A proline, its side chain closed into a ring, lies between a histidine and an alanine on the surface of the target, a LytTR family DNA-binding domain-containing protein from Brevundimonas. The binder that meets it is a nanobody, whose three variable loops are CDR1, CDR2 and CDR3. Both the complexes and the binding outcomes described here come from modeling, not measurement.

The target sequence is: FWLAGERQRRVREPAPPATFEIRDGARRLRVPVRDIVAVSSAGNYVEFRLEDGRRPLMRATLASIEAALGAQGLIRVHRAWVIHPARVTALAPDGSGDWTVQLGDLAVPLSRRFPQALAALRTDAVPEAT

The starting nanobody is: QVQLQESGGGLVQPGGSLRLSCAASGSGGFFAILGWYRQAPGKQRELVAAIGVLGKAKYADSVKGRFTISRDNAKNTVYLQMNSLKPEDTAVYYCTAININTLAEYWGQGTQVTVSS

Co-folded model of the target and the binder:
Amino acid sequence: FWLAGERQRRVREPAPPATFEIRDGARRLRVPVRDIVAVSSAGNYVEFRLEDGRRPLMRATLASIEAALGAQGLIRVHRAWVIHPARVTALAPDGSGDWTVQLGDLAVPLSRRFPQALAALRTDAVPEAT
Amino acid sequence: QVQLQESGGGLVQPGGSLRLSCAASGSGGFFAILGWYRQAPGKQRELVAAIGVLGKAKYADSVKGRFTISRDNAKNTVYLQMNSLKPEDTAVYYCTAININTLAEYWGQGTQVTVSS
Repeated sequence: FWLAGERQRRVREPAPPATFEIRDGARRLRVPVRDIVAVSSAGNYVEFRLEDGRRPLMRATLASIEAALGAQGLIRVHRAWVIHPARVTALAPDGSGDWTVQLGDLAVPLSRRFPQALAALRTDAVPEAT
Repeated sequence: QVQLQESGGGLVQPGGSLRLSCAASGSGGFFAILGWYRQAPGKQRELVAAIGVLGKAKYADSVKGRFTISRDNAKNTVYLQMNSLKPEDTAVYYCTAININTLAEYWGQGTQVTVSS
């Protein structure tokens, strides 16, 4: 802020961090989206991998999670995985045409069927100015 | 609403340096691709640099070796270190961000960089 009084009259407050509600049966757990490392499919459920090590389950499809969290920047990398790109620590080809995404201690497959996810992690999709 | 706020522009002599910063705020979430464009008067916008999540960068040929892009993923912030500035670097510099899922492109308001003796 340049001058608190003058500038604040015309500048809105910073938005609070985005959160997501995980509904695990009757229990409701609201977490910051930045704390969601990854989400995997588990039958009729999805399993969240939170930064603090918790792994809550929620009855949902992975497609519904992708839709709900995509606007927050989480990306689908595999038919069974959505990840938070800010948590990625490494990316390496696995020799099959697919890739392994490292999220700290968690290794997640990135399928060649998700080329936009690969491009986003590698910076291949930079738009032209025109 | 996503807001990109540039800072660090100004007037500098040829051969000088500036560091631009841009913080993304609001409800737009994390951006896998961040970048800088510039536009001089009467010219088209051109890409200066872009950077991905893992720190891989692309540069325009005209700035390679002189400019360095970097990012802080925890702060959702991108930086442009501009060294060995030349008069032809004079432009309005825009921070850009892309949500790869929605393909939405976000642009800052721009910061003026003027390189003049």

Numbering runs sequentially along each chain, without an antibody scheme. Every swap is in the binder, and each variant is built on and compared with the best design so far.

The first variant changes S to T at position 27 and F to M at position 30, both in CDR1. Predicted affinity decreases sharply. Before the swaps, S27 and F30 make backbone hydrogen bonds with the target's Q72, and the F30 ring rests against that proline, P85, and its neighbors H84 and A86. Flexible methionine may be a poor substitute for a flat ring, but the variant has no reliable pose to inspect.

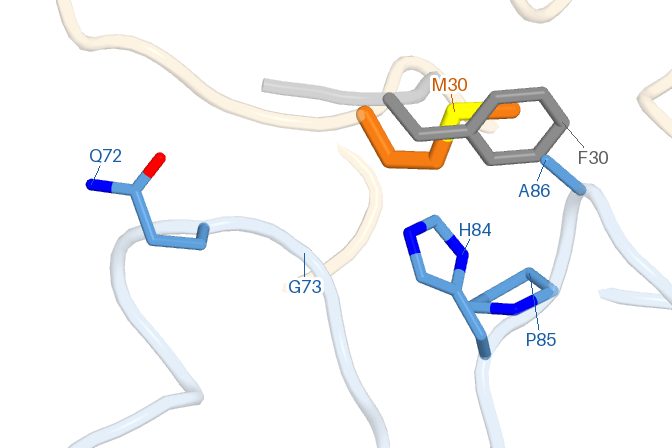
The F to M swap at position 30 near target Q72, H84, P85 and A86, with the old side chain gray, the new one orange and target residues blue. Dashes in these pictures mark polar contacts in a single prediction; the text follows the consensus of the predictions, so the two can differ.

Assuming the binder acquires F to V at position 30 and K to L at position 56, the complex is expected to be much less stable. Valine offers less surface to the target's H84, P85 and A86, while leucine removes the charge from a CDR2 side chain lying against target T123. The model finds no convincing placement, and either swap could be responsible.

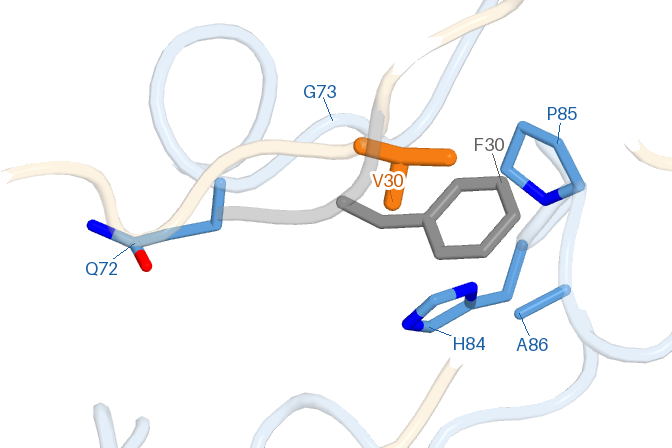
The F to V swap at position 30 near target H84, P85 and A86.

The computed verdict on F to V at position 30 with I to V at position 98 is greatly reduced binding, again with an uncertain pose. The binder's I98, in CDR3, only grazes target P127, so the missing ring is the likelier cause.

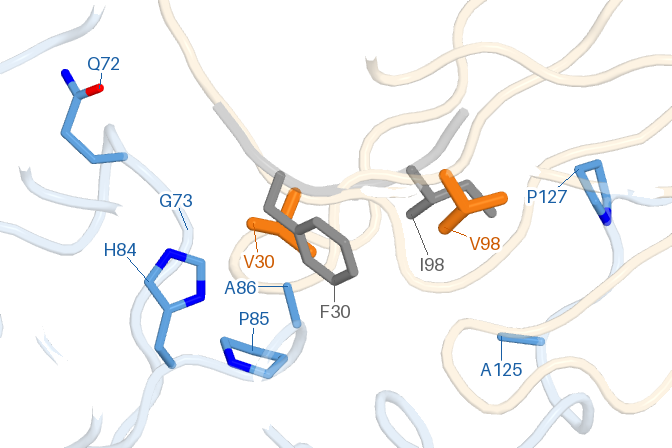
The F to V swap at position 30 and I to V at position 98, with target H84, P85, A86 and P127.

Following I to P at position 33 and N to Y at position 101, predicted affinity falls steeply. I33, in CDR1, leans on target A125, and N101, in CDR3, hydrogen-bonds to the backbone of target G70 and L74. Proline could distort the first loop and tyrosine could crowd the second, though no dependable complex emerges to show either.

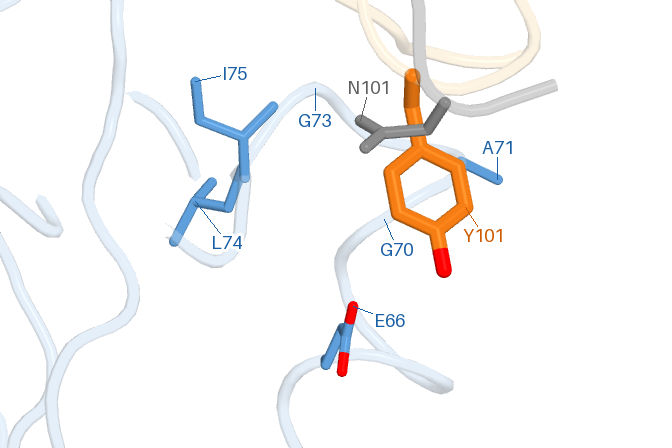
The N to Y swap at position 101 near target G70, A71 and L74.

With F to V at position 30 and G to R at position 52, the modeled complex is far less stable and has no settled arrangement. The ring is again absent, and a long, charged side chain replaces a CDR2 glycine that just reaches target T123. Valine at 30 has now fared badly with three different partners, which suggests that the phenylalanine matters.

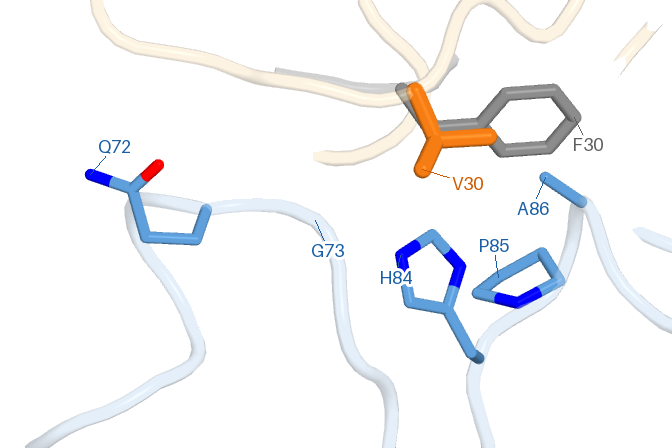
The F to V swap at position 30 beside target Q72, H84, P85 and A86.

For G to Q at position 29 and V to Y at position 53, the prediction is much weaker binding. G29, in CDR1, brushes target A71 and Q72, while V53, in CDR2, fits against the nonpolar P85 and L121. Both replacements are larger and may not fit, but without a trustworthy pose this remains an inference.

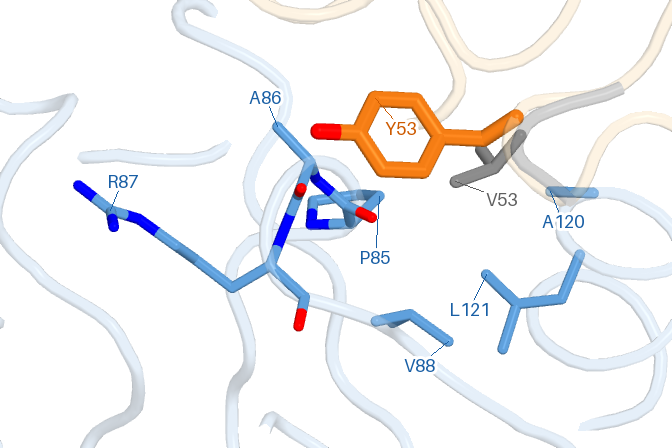
The V to Y swap at position 53, laid onto the earlier design's pose, near target P85, V88 and L121.

After A to S at position 32 and A to K at position 104, predicted affinity increases. In CDR1, A32 lightly touches target A120, and serine keeps that touch while also reaching P85. Position 104, in CDR3, has no lasting target contact with either side chain. These small differences do not explain the gain. Both swaps are carried forward in what is now the best design so far.

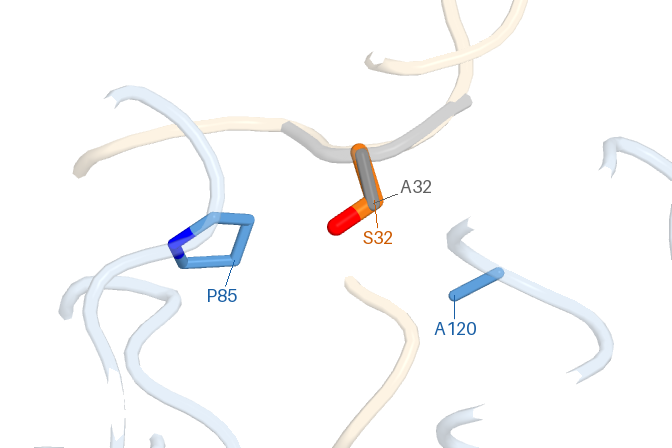
The A to S swap at position 32 with target P85 and A120.

If the binder takes I to V at position 100 and N to L at position 101, the complex is predicted to be far less stable. The first swap shortens a CDR3 side chain resting on target A120, and the second removes an amide suited to bonding with the backbone of G70 and L74. No clear pose remains to separate their effects.

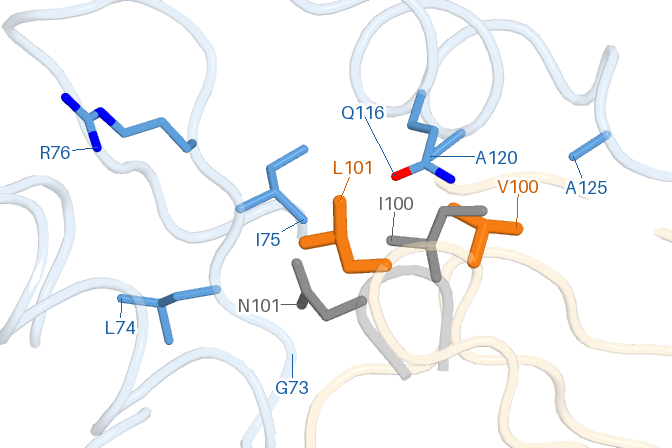
The I to V swap at position 100 and N to L at position 101, laid onto the earlier design's pose, near target L74, I75 and A120.

The modeled verdict on K to N at position 56 with N to L at position 101 is essentially unchanged binding. Position 56 stays at the fringe, near target T123. Leucine still lies against G70 but lacks the hydrogen bonds of N101. CDR1 also loses its bonds to Q72 and its contact with H84, while the binder's I33 and A50 gain target P127 and its I100 gains P85, perhaps in compensation. Leucine at 101 can therefore be tolerated, though neither swap is kept.

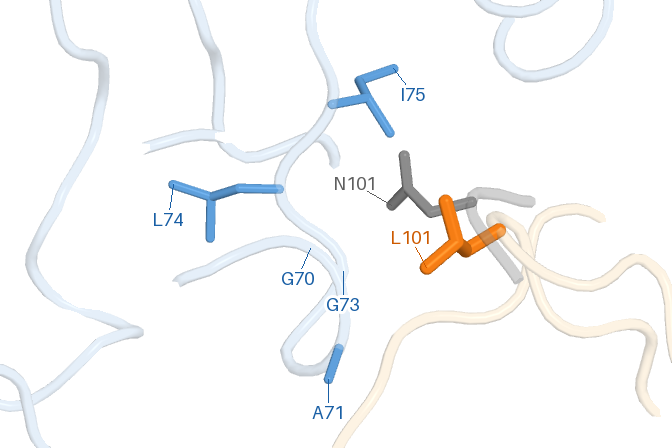
The N to L swap at position 101 near target G70, L74 and I75.

Computed affinity drops heavily following S to D at position 32 and I to R at position 51, in CDR2. The original residues make only glancing contacts, S32 with target P85 and A120, and I51 with T123. Aspartate may be costly beside nonpolar groups, and arginine may disturb the nanobody's own packing, but the pose is too uncertain to tell.

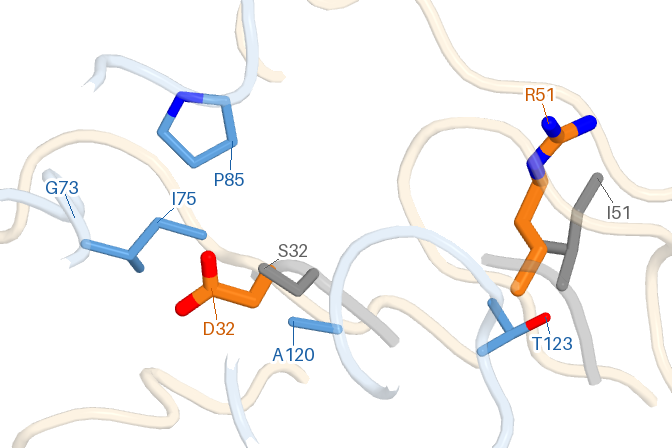
The S to D swap at position 32 and I to R at position 51, with target P85, A120 and T123.

Given G to P at position 26 and K to N at position 56, the complex is expected to be more stable. G26, in CDR1, skims target A15, whereas proline settles against P17. The neighboring S27 trades its hydrogen bond to Q72 for packing against A15. Position 56 stays in faint contact with target R122 and T123. The new contacts point to the proline, which may also stiffen the loop, but neither swap is tested alone. Both join the best design so far.

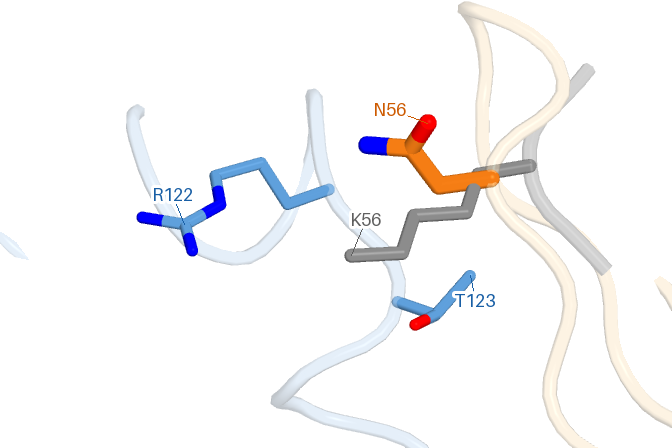
The K to N swap at position 56 with target R122 and T123.

The predicted result of G to F at position 28 and K to Y at position 58 is severely reduced binding. G28, in CDR1, lies close to target A71 and Q72, and K58, in CDR2, grazes T123 and V126. Aromatic rings may be too bulky at these edges, although the model gives no firm placement.

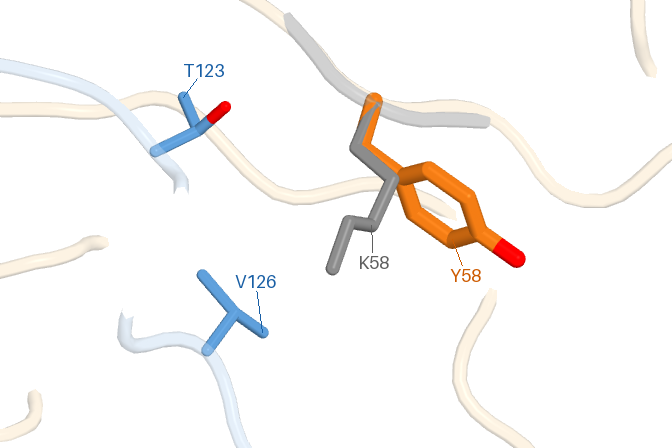
The K to Y swap at position 58, laid onto the earlier design's pose, near target T123 and V126.

Following N to V at position 56 and N to S at position 101, predicted affinity is about maintained. Valine sits more closely against target T123 than asparagine does. Serine keeps the packing on G70 and the hydrogen bond to the L74 backbone, but not the bond to G70. Elsewhere, the binder's L54 leaves target L91, and its framework N73 leaves A86. Gains and losses appear to balance, and the best design so far stands.

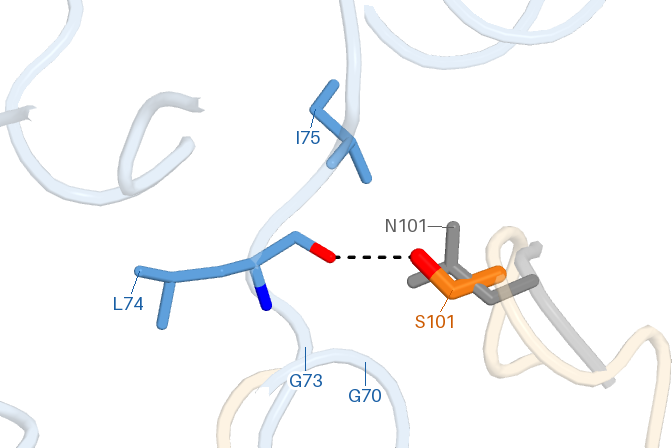
The N to S swap at position 101 near target G70, L74 and I75.

Assuming I to L at position 51 and N to Y at position 101, the modeled complex is much less stable and lacks a credible pose. The first swap is conservative, at a residue that hardly reaches target T123. Suspicion falls on tyrosine, now in its second poor variant, which may be too large for the space beside target G70 and L74.

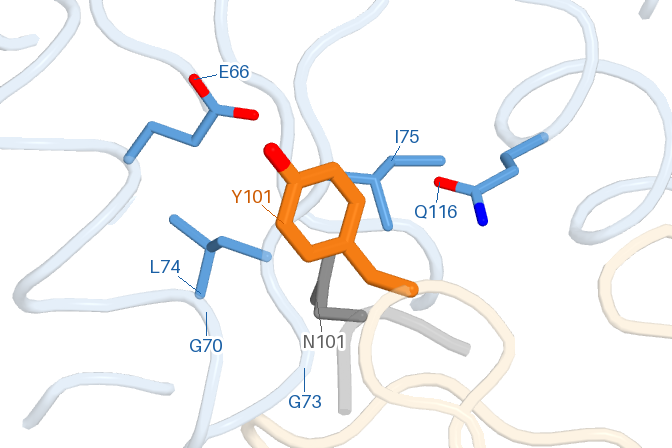
The N to Y swap at position 101, laid onto the earlier design's pose, near target G70, L74 and I75.

The computed verdict on S to K at position 27 and F to S at position 30 is a large loss of binding. Lysine puts a charge where serine meets target A15, and serine at 30 offers little to cover H84, P85 and A86. As with every other replacement of F30, the binder finds no definite position.

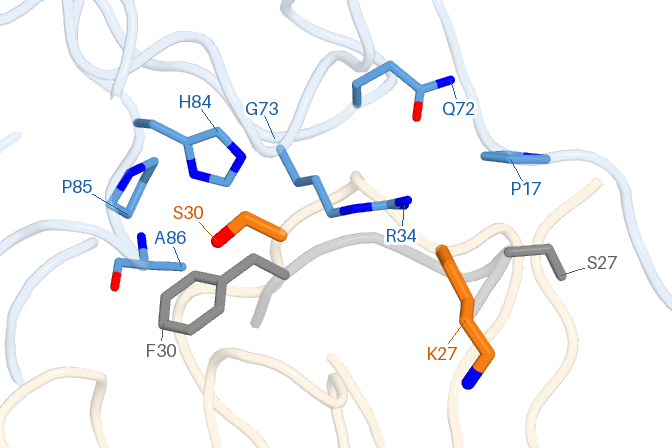
The S to K swap at position 27 and F to S at position 30, with target P17, Q72, H84, P85 and A86.

After I to G at position 100 and N to S at position 101, predicted affinity increases greatly. Where isoleucine presses on target A120, glycine only brushes A120 and I75. Serine gives up the hydrogen bond to G70, but keeps the one to L74 and packs against G70 and I75. The binder's S27, V53 and L54 lose contact with A15, L121 and L91, respectively. Its framework, however, now engages the target's tail: Q44 meets A129, and R45 and L47 form backbone-to-backbone hydrogen bonds with T130 and E128.

Serine at 101 appeared earlier without a net gain, so glycine, or the pair together, may let the binder settle differently. Smaller size alone is a doubtful explanation, since the variant with valine at 100 fared badly. Both swaps are kept.

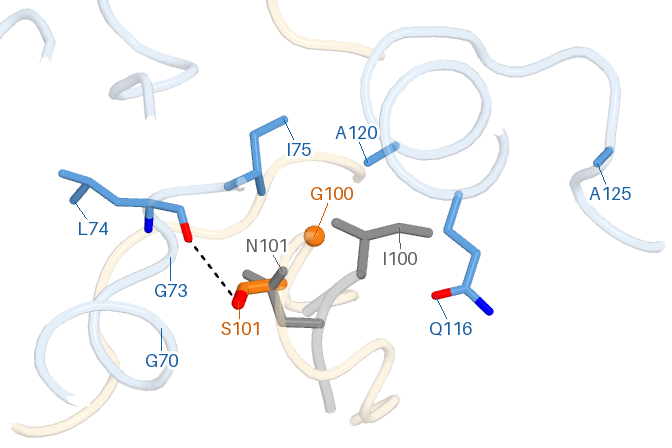
The I to G swap at position 100 and N to S at position 101, near target G70, L74, I75 and A120.

This is the best design overall, predicted to bind far better than the start, with a confidently modeled interface. It carries P26, S32, N56, G100, S101 and K104.

Its sequence is: QVQLQESGGGLVQPGGSLRLSCAASPSGGFFSILGWYRQAPGKQRELVAAIGVLGNAKYADSVKGRFTISRDNAKNTVYLQMNSLKPEDTAVYYCTAINGSTLKEYWGQGTQVTVSS

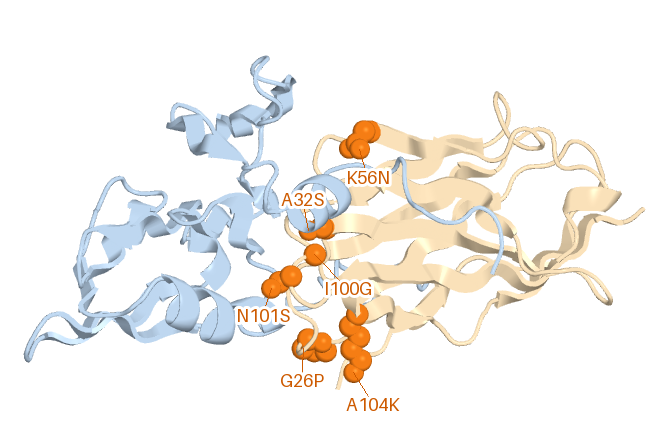
The whole final complex, with the target pale blue, the binder pale orange and side chains that differ from the start as orange spheres.

For this target, the predictions favor phenylalanine at binder position 30, covering H84, P85 and A86 while its backbone bonds to Q72. Aliphatic side chains supply further packing, with I33 on target A120 and V126, V53 on P85 and V88, and L54 on V88 through A90. In CDR3, the favored arrangement is glycine at 100 between two small polar residues: N99 bonds to the target backbone at G70 and A71, and S101 at L74. The target's tail, V126 through T130, is held by the binder's Y37, R45, L47 and K58, through packing and hydrogen bonds to its backbone. Position 56 tolerates several kinds of side chain.

The predictions most consistently disfavor replacing F30 or placing tyrosine at 101. They also caution against aromatic rings at 28, 53 and 58, proline at 33 and new charges at 27, 32, 51 and 52, although each of these appears in only one variant, alongside another swap.